# Side-chain replacements in a minibinder directed at TnpV protein

The site on TnpV protein posed a problem of mixed chemistry. Along a short, mostly helical stretch, alanine, leucine, methionine, tyrosine and threonine side chains lay between lysines, with acidic residues nearby. A binder had to cover the nonpolar groups while leaving the charged ones either solvated or suitably paired.

Target sequence: MKEGNKKGTINKYGMLRLDYLKAHKKALYTTLLMKDELNNHLVSVSKNAENLLNNLMESYKKSDEKLSEKSKETNQIEWAKIMNNYKITAEEIILNELIYTENV

Starting design, a helical minibinder of 76 residues: SIIEVAQGALDEAEEVLRETQASDPFKDRFRGLMRFHRSIKRNYDRMSAAERLAKFVELADKTQQLLKDAEAAAAQ

A model of the two together, with the target as the first chain:
């Protein structure tokens, strides 16, 4: 997906939010569209989702010794596996808190 | 189209009224919104762009409020 080019971009999370609104929150979608607020909303969701992901992943790296730079150097495959599992967990939080919600 | 997008909002409101087993006053409000939408469609070509937008904003706001009121009533 191509990135936007004004006050920010609509990333994969913004696109998931759009899909959710069009499928399951049509009244909210209609209101945002008619008031010319939809693009700004999707950019905001995209930014908030990326920020939350980064914050969660940094927190996991600080709190789990298995994700240390030493562990990465000595067991790179396992390190990557654990990082991916944390990313899956973080994305579930993002979906529940920012994407699949009625709140604007 | 903006007409079809507004119909989607009304379709959602109808579904919510069914799922919440909404009372007759809610159903009357919904039918009023359907009539409002039909009136906008009937007069569409005679309205300015600003008039069209104002009417669709009003419809969208009222449809969303009906949905919220019906859900609140069902939660009581």
């Amino acid at each position: 997906m191509k990135e936007g080019n004004k006050k920010g971009t609509i990333n994969k999370y913004g696109m998931l939010r759009l899909d959710y609104l069009k499928a399951h929150k049509k009244a909210l979608y209609t209101t945002l569209l008619m008031k010319d607020e939809l693009n700004n909303h999707l950019v905001s969701v995209s930014k908030n989702a990326e920020n939350l992901l980064n914050n969660l992943m940094e927190s996991y790296k600080k709190s789990d010794e298995k994700l240390s730079e030493k562990s990465k150097e000595t067991n790179q495959i396992e390190w990557a596996k654990i990082m991916n599992n944390y990313k899956i967990t973080a994305e579930e939080i993002i979906l529940n808190e920012l994407i699949y919600t009625e709140n604007v | 189209s903006i007409i079809e997008v507004a119909q989607g909002a009304l379709d959602e409101a109808e579904e919510v009224l069914r799922e919440t087993q909404a009372s007759d006053p809610f159903k009357d409000r919904f039918r009023g919104l359907m009539r409002f939408h039909r009136s906008i469609k009937r007069n569409y070509d005679r309205m300015s762009a600003a008039e069209r937008l104002a009417k669709f904003v009003e419809l969208a706001d009222k449809t969303q409020q009906l949905l919220k009121d019906a859900e609140a009533a069902a939660a009581q």

All structures and outcomes reflect a computational model's view of the interface, and none was measured in a laboratory. The starting binder faced the target with helix 1 (I2, V5, A9 and E12) and helix 3 (F56, V57, A60, D61, Q64 and E71). In each round, replacements were made in the best design so far, and the variant was compared with that design. Residues belong to the binder unless identified as the target's.

Round 1. L53K replaced a helix 3 leucine that only grazed target M34. The replacement seemed to enhance predicted affinity and was carried forward. The lysine formed a salt bridge with target D36, in a loop just beyond the target helix. A long, positively charged side chain probably made better use of this position than a leucine with little to cover.

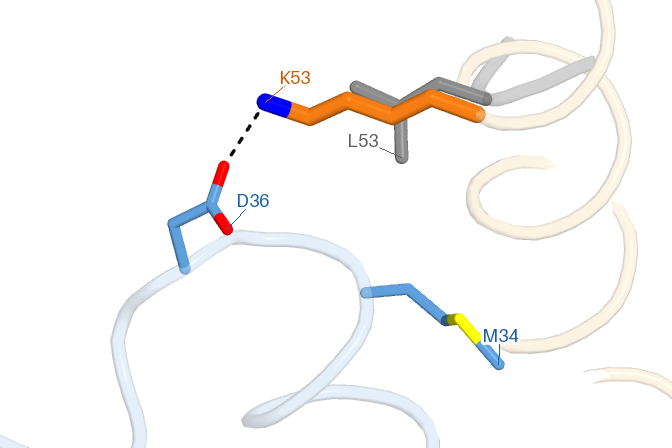
L53K beside target M34 and D36, with the old side chain in gray, the new one in orange and target residues in blue. Each close-up shows one of several predicted models, with close polar atoms joined by dashes; the text counts only contacts that most of the models share.

Round 2. L67I exchanged a helix 3 leucine, in marginal contact with target A27, for its β-branched isomer. Against the target, the L67I form was predicted to perform on a par with the best design so far, and leucine was retained. Isoleucine made the same marginal contact, suggesting that neither shape contributed much packing.

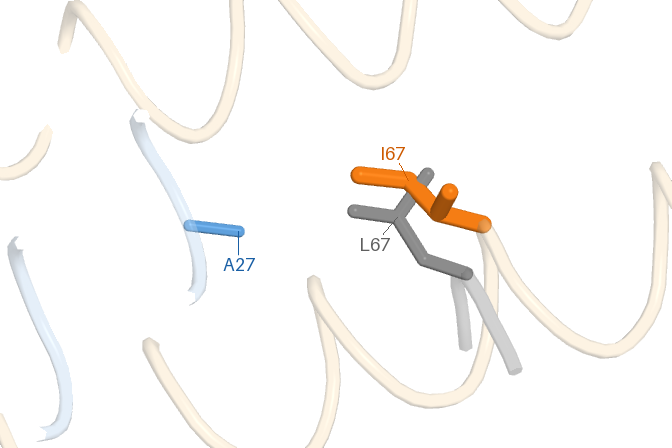
L67I near target A27.

Round 3. T63W placed a large aromatic ring on helix 3, where threonine had scarcely reached target A27. Following T63W, modelled binding was reduced, and the variant was set aside. The tryptophan lay against target A27, T30 and M34, and A60 gained contact with target K35. However, V5 lost its packing against target Y29 and T30 and its backbone hydrogen bond to the latter. The ring may have won its contacts by displacing helix 1.

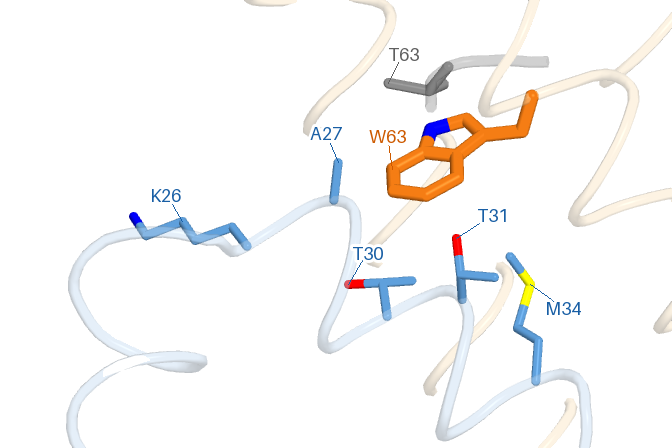
T63W with target K26, A27, T30, T31 and M34.

Round 4. F56W enlarged a helix 3 aromatic residue that rested on target M34. In the prediction, the change appeared neutral for binding, and phenylalanine was kept. Tryptophan rested on the same methionine and found no new partner, so its extra surface apparently went unused.

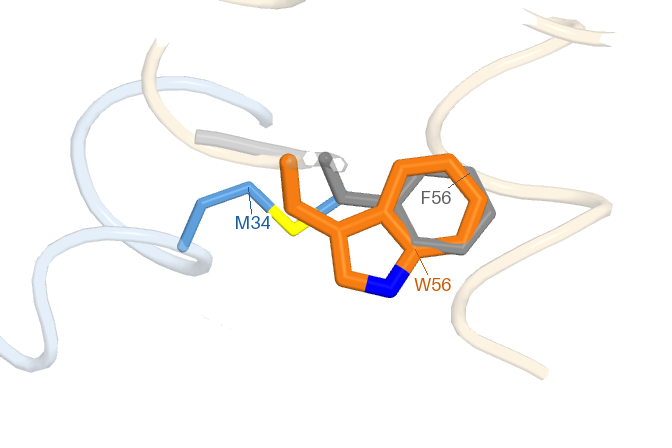
F56W beside target M34.

Round 5. A9T added a hydroxyl and a methyl group to a helix 1 alanine seated against target A27 and T30. The model suggested that A9T severely hindered recognition of the target, and it was rejected. The binder could no longer be placed reliably, so no new contacts could be assigned. The helices probably approached too closely here to admit a branched side chain.

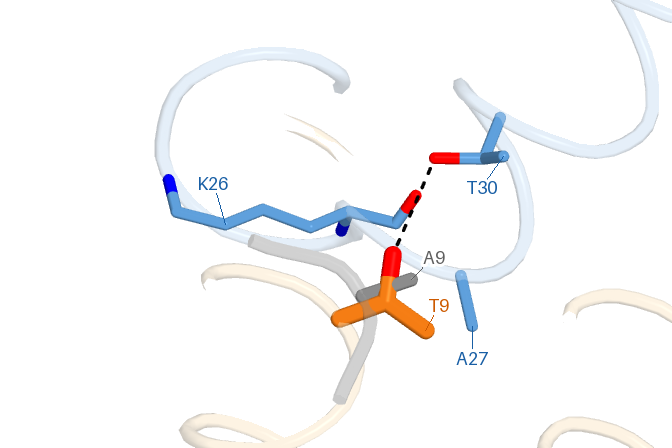
A9T with target K26, A27 and T30.

Round 6. A60L lengthened a helix 3 alanine that lay against target T30 and T31 and made a backbone hydrogen bond to the latter. The replacement seemed to diminish predicted affinity sharply, and alanine was retained. No dependable bound arrangement emerged. As at position 9, the likely cause was a lack of room, with leucine holding apart surfaces that a methyl group had allowed to meet.

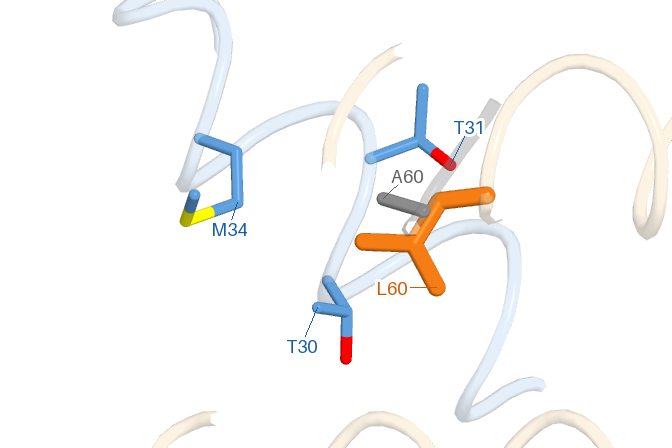
A60L with target T30, T31 and M34.

Round 7. V5R replaced a helix 1 valine that contacted target Y29, T30 and L33 and made a backbone hydrogen bond to that threonine. The V5R form was predicted to perform worse than the best design so far and was dropped. Arginine packed against target Y29 and hydrogen-bonded to it, but gave up the other contacts. A compact nonpolar group appeared to suit this patch better than a long, charged one.

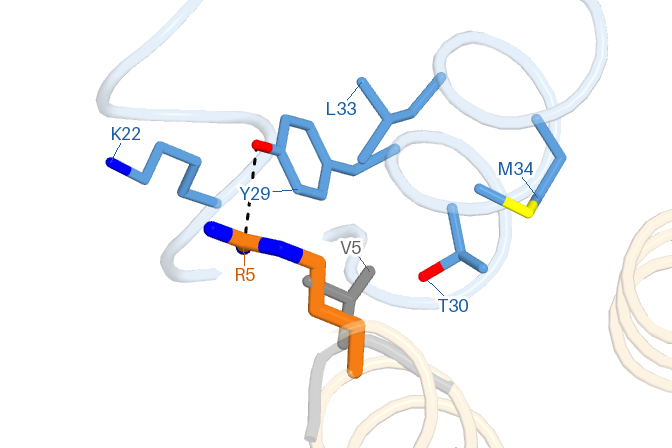
V5R among target K22, Y29, T30, L33 and M34.

Round 8. K53R/L67V altered both the lysine paired with target D36 and the leucine that skimmed target A27. Following these helix 3 replacements, computed binding was reduced, and neither was kept. Arginine made a hydrogen bond to the backbone of target M34 in place of the salt bridge, while valine had no persistent target contact. Loss of the charge pair was a plausible cause, although the two effects were not separated.

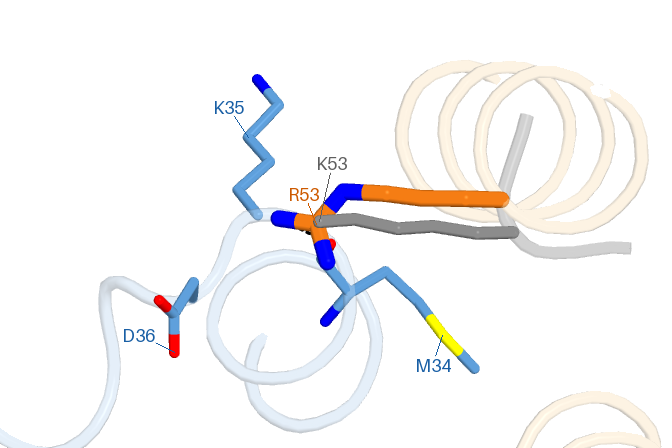
K53R with target M34, K35 and D36.

Round 9. Q64L made a nonpolar residue of a helix 3 glutamine that, in the best design so far, leaned on target L28. The change appeared to help modelled binding and was carried forward with L53K. Leucine spread across target A27, L28 and T31. Their methyl-bearing side chains offered a hydrophobic surface that probably matched leucine better than a polar amide.

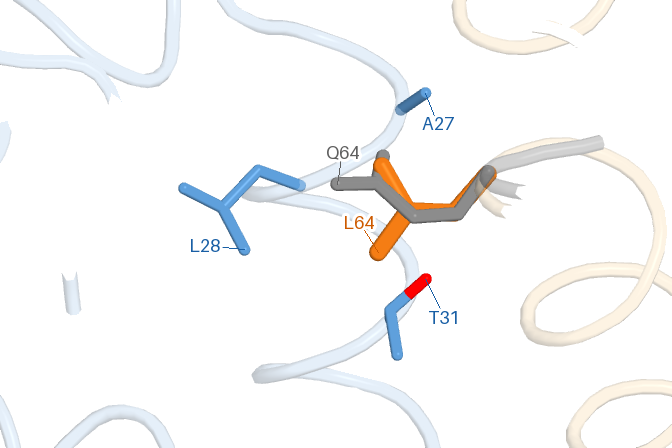
Q64L with target A27, L28 and T31.

Round 10. F56L substituted an aliphatic side chain for the helix 3 ring lying on target M34. The model suggested that F56L did not appreciably affect recognition, and it was not adopted. Leucine preserved the methionine contact, and I2 gained one with target L33. Together with round 4, this implied that several hydrophobic shapes could serve at position 56.

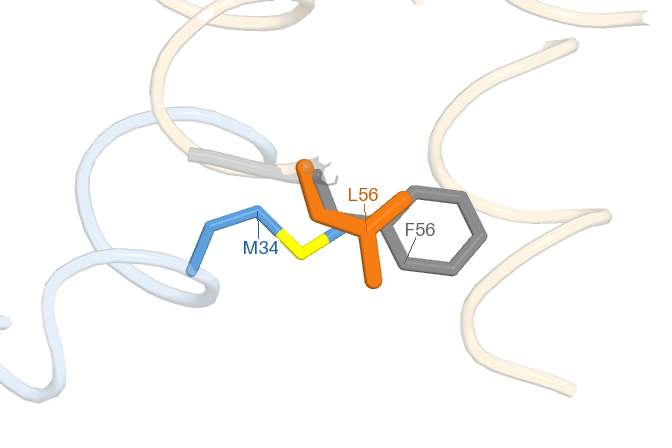
F56L beside target M34.

Round 11. I2N/D61E changed a helix 1 isoleucine touching target M34 and a helix 3 aspartate salt-bridged to target K35. The pair seemed to enhance predicted affinity, and both were carried forward. Asparagine still met target M34, which V5 now reached as well. Glutamate kept the salt bridge and also packed against the lysine, presumably through its additional methylene group. Either replacement, or both, could have supplied the gain.

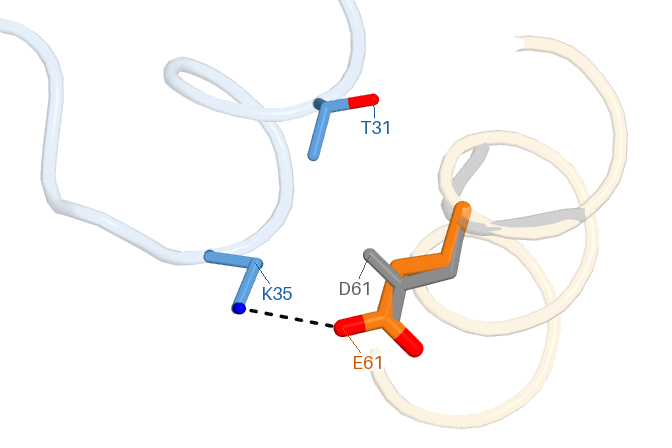
D61E with target T31 and K35.

Round 12. N2A shortened the newly introduced asparagine, which sat against target M34 near the start of helix 1. The N2A form was predicted to match the best design so far, and asparagine stayed. Alanine also contacted the methionine, indicating that the amide was probably dispensable.

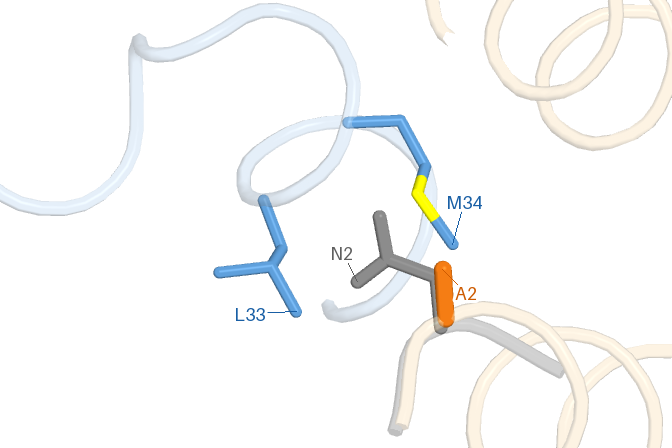
N2A near target L33 and M34.

Round 13. G8E/L64V replaced a helix 1 glycine at the fringe of target K26 and the helix 3 leucine covering target A27, L28 and T31. Following this pair, predicted binding was reduced, and both were discarded. Glutamate only brushed the lysine and formed no salt bridge, while valine retained only target A27. The shorter reach of valine was the likelier explanation, but a cost from G8E could not be excluded.

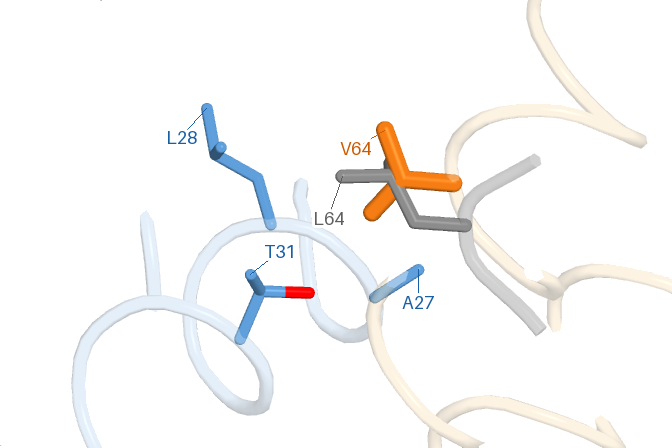
L64V with target A27, L28 and T31.

Round 14. H37F replaced a helix 2 histidine that had no stable contact with the target. The change appeared neutral for computed binding and was not retained. Phenylalanine likewise stayed clear of the target, as expected of a position outside the binding face.

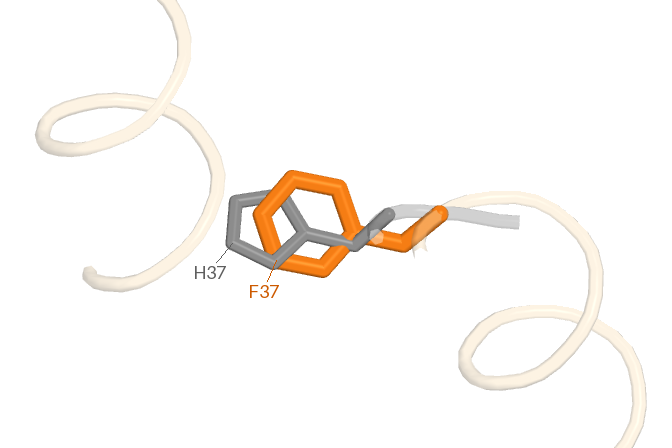
H37F, with no target residue close enough to be drawn.

Round 15. K68L removed the charge of a helix 3 lysine that lacked a consistent partner on the target. The model suggested that K68L left recognition essentially unaffected, and lysine was kept. Leucine found no partner either, so the added hydrophobic surface presumably had nothing to cover.

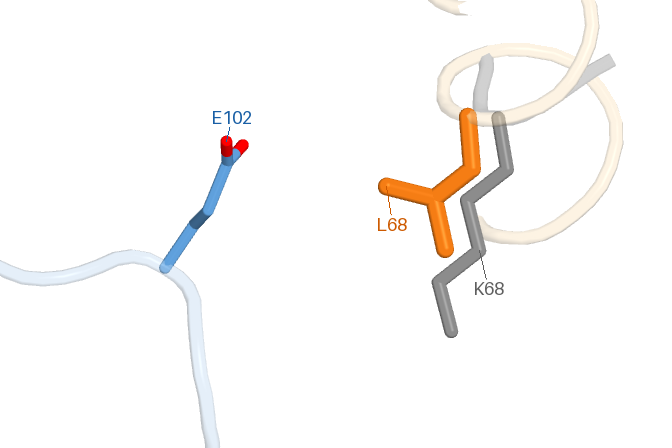
K68L with target E102.

Round 16. A6M/H37F enlarged a helix 1 alanine that lightly touched target T30 and M34, and again replaced the noncontacting histidine of helix 2. The pair seemed to leave predicted affinity intact, and neither was adopted. Methionine made only the same glancing contacts, phenylalanine remained out of contact, and V5 lost its packing against target M34. The longer side chain at position 6 apparently found no pocket to fill.

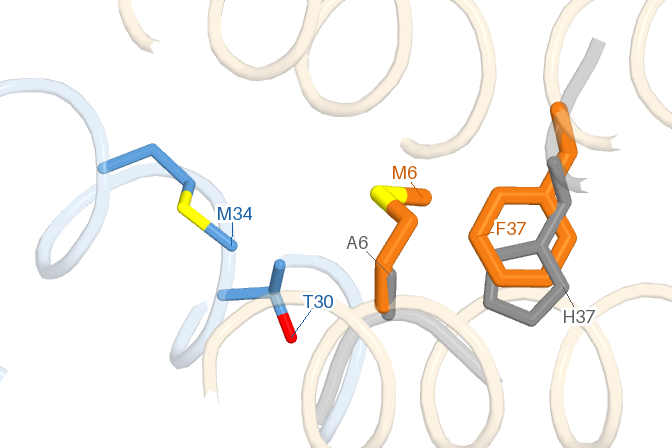
A6M/H37F, with target T30 and M34.

Round 17. L64P put proline into helix 3 in place of the leucine spanning target A27, L28 and T31. The L64P form was predicted to perform far worse than the best design so far and was rejected. Proline contacted only target A27, although A60 gained contact with target M34. Proline lacks the amide hydrogen needed for helical hydrogen bonding, so distortion of the helix may have compounded the lost packing.

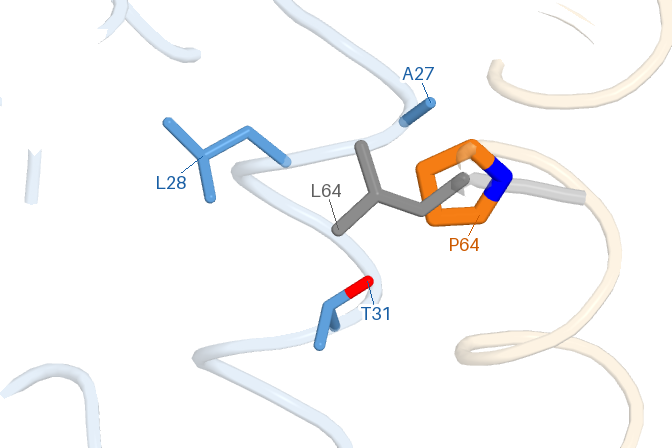
L64P with target A27, L28 and T31.

Round 18. E61Q neutralized the helix 3 glutamate that lay along target K35 and formed a salt bridge with it. Following E61Q, modelled binding was essentially unaltered, and glutamate was retained. Glutamine made only faint contact with target T31 and K35. The contacts alone did not explain this tolerance, though a salt bridge can yield little net benefit when water competes for both charges.

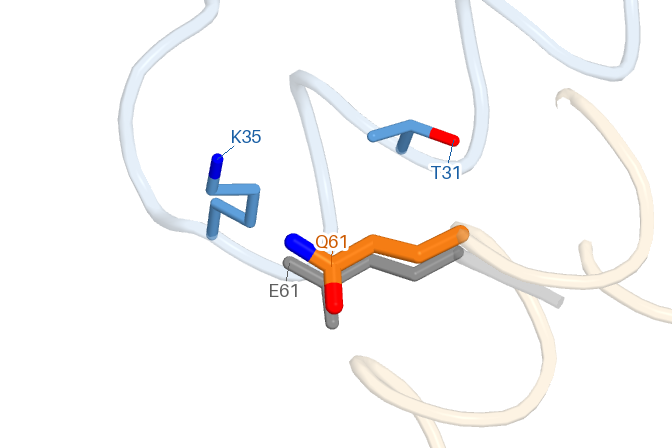
E61Q with target T31 and K35.

Round 19. V57F introduced an aromatic ring at a helix 3 valine nestled against target M34 and K35. The change appeared to hurt predicted binding and was not kept. Phenylalanine held only target K35, E61 lost its packing and salt bridge with that lysine, and A60 gained contact with target M34. Because the salt bridge had seemed dispensable in round 18, a poor fit of the ring was the more probable cause.

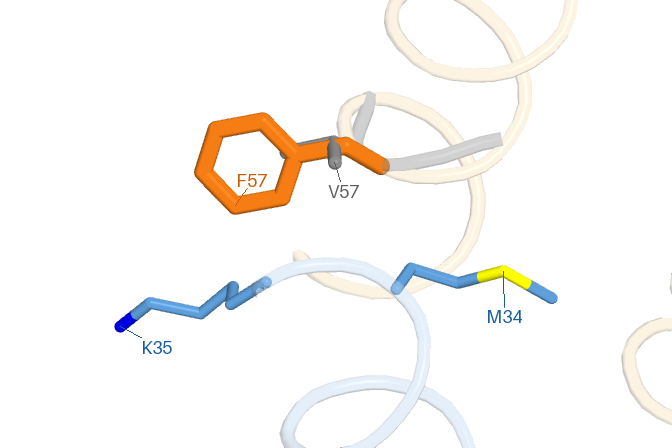
V57F with target M34 and K35.

The best design overall was that of round 11, which carried I2N/L53K/D61E/Q64L. It ranked far above the starting design in predicted binding, and its interface was modelled with confidence.

Final sequence: SNIEVAQGALDEAEEVLRETQASDPFKDRFRGLMRFHRSIKRNYDRMSAAERKAKFVELAEKTLQLLKDAEAAAAQ

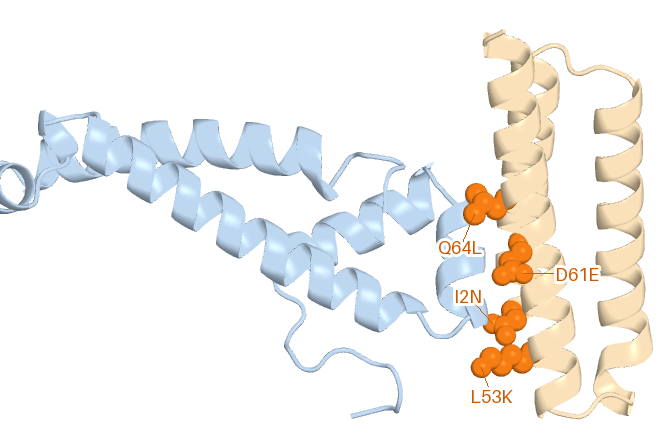
The final complex, with the target in pale blue, the binder in pale orange and the side chains that differ from the start as orange spheres.

For this target, the predictions favored two helices set closely against the stretch from target K25 to D36. At the center they favored alanine at binder positions 9 and 60, facing target A27, T30 and T31, flanked by compact valines at positions 5 and 57. Position 64 was best served by leucine, which was nonpolar and long enough to span target A27, L28 and T31. Position 56 accepted phenylalanine, tryptophan or leucine against target M34, and position 2 accepted either asparagine or alanine.

At the edge of the site, the predictions favored lysine at position 53, paired with target D36, whereas glutamate and glutamine served about equally at position 61. E12 hydrogen-bonded to the backbone of target K26 and A27, and E71 remained near the like charge of target E102, but neither position was varied.

The predictions argued most strongly against enlarging A9 or A60 and against proline at position 64. They also disfavored arginine at position 5 and bulky rings at positions 57 and 63, even where new contacts formed. Hydrophobic replacements at positions 6, 37 and 68, which had little or no contact with the target, brought no predicted benefit.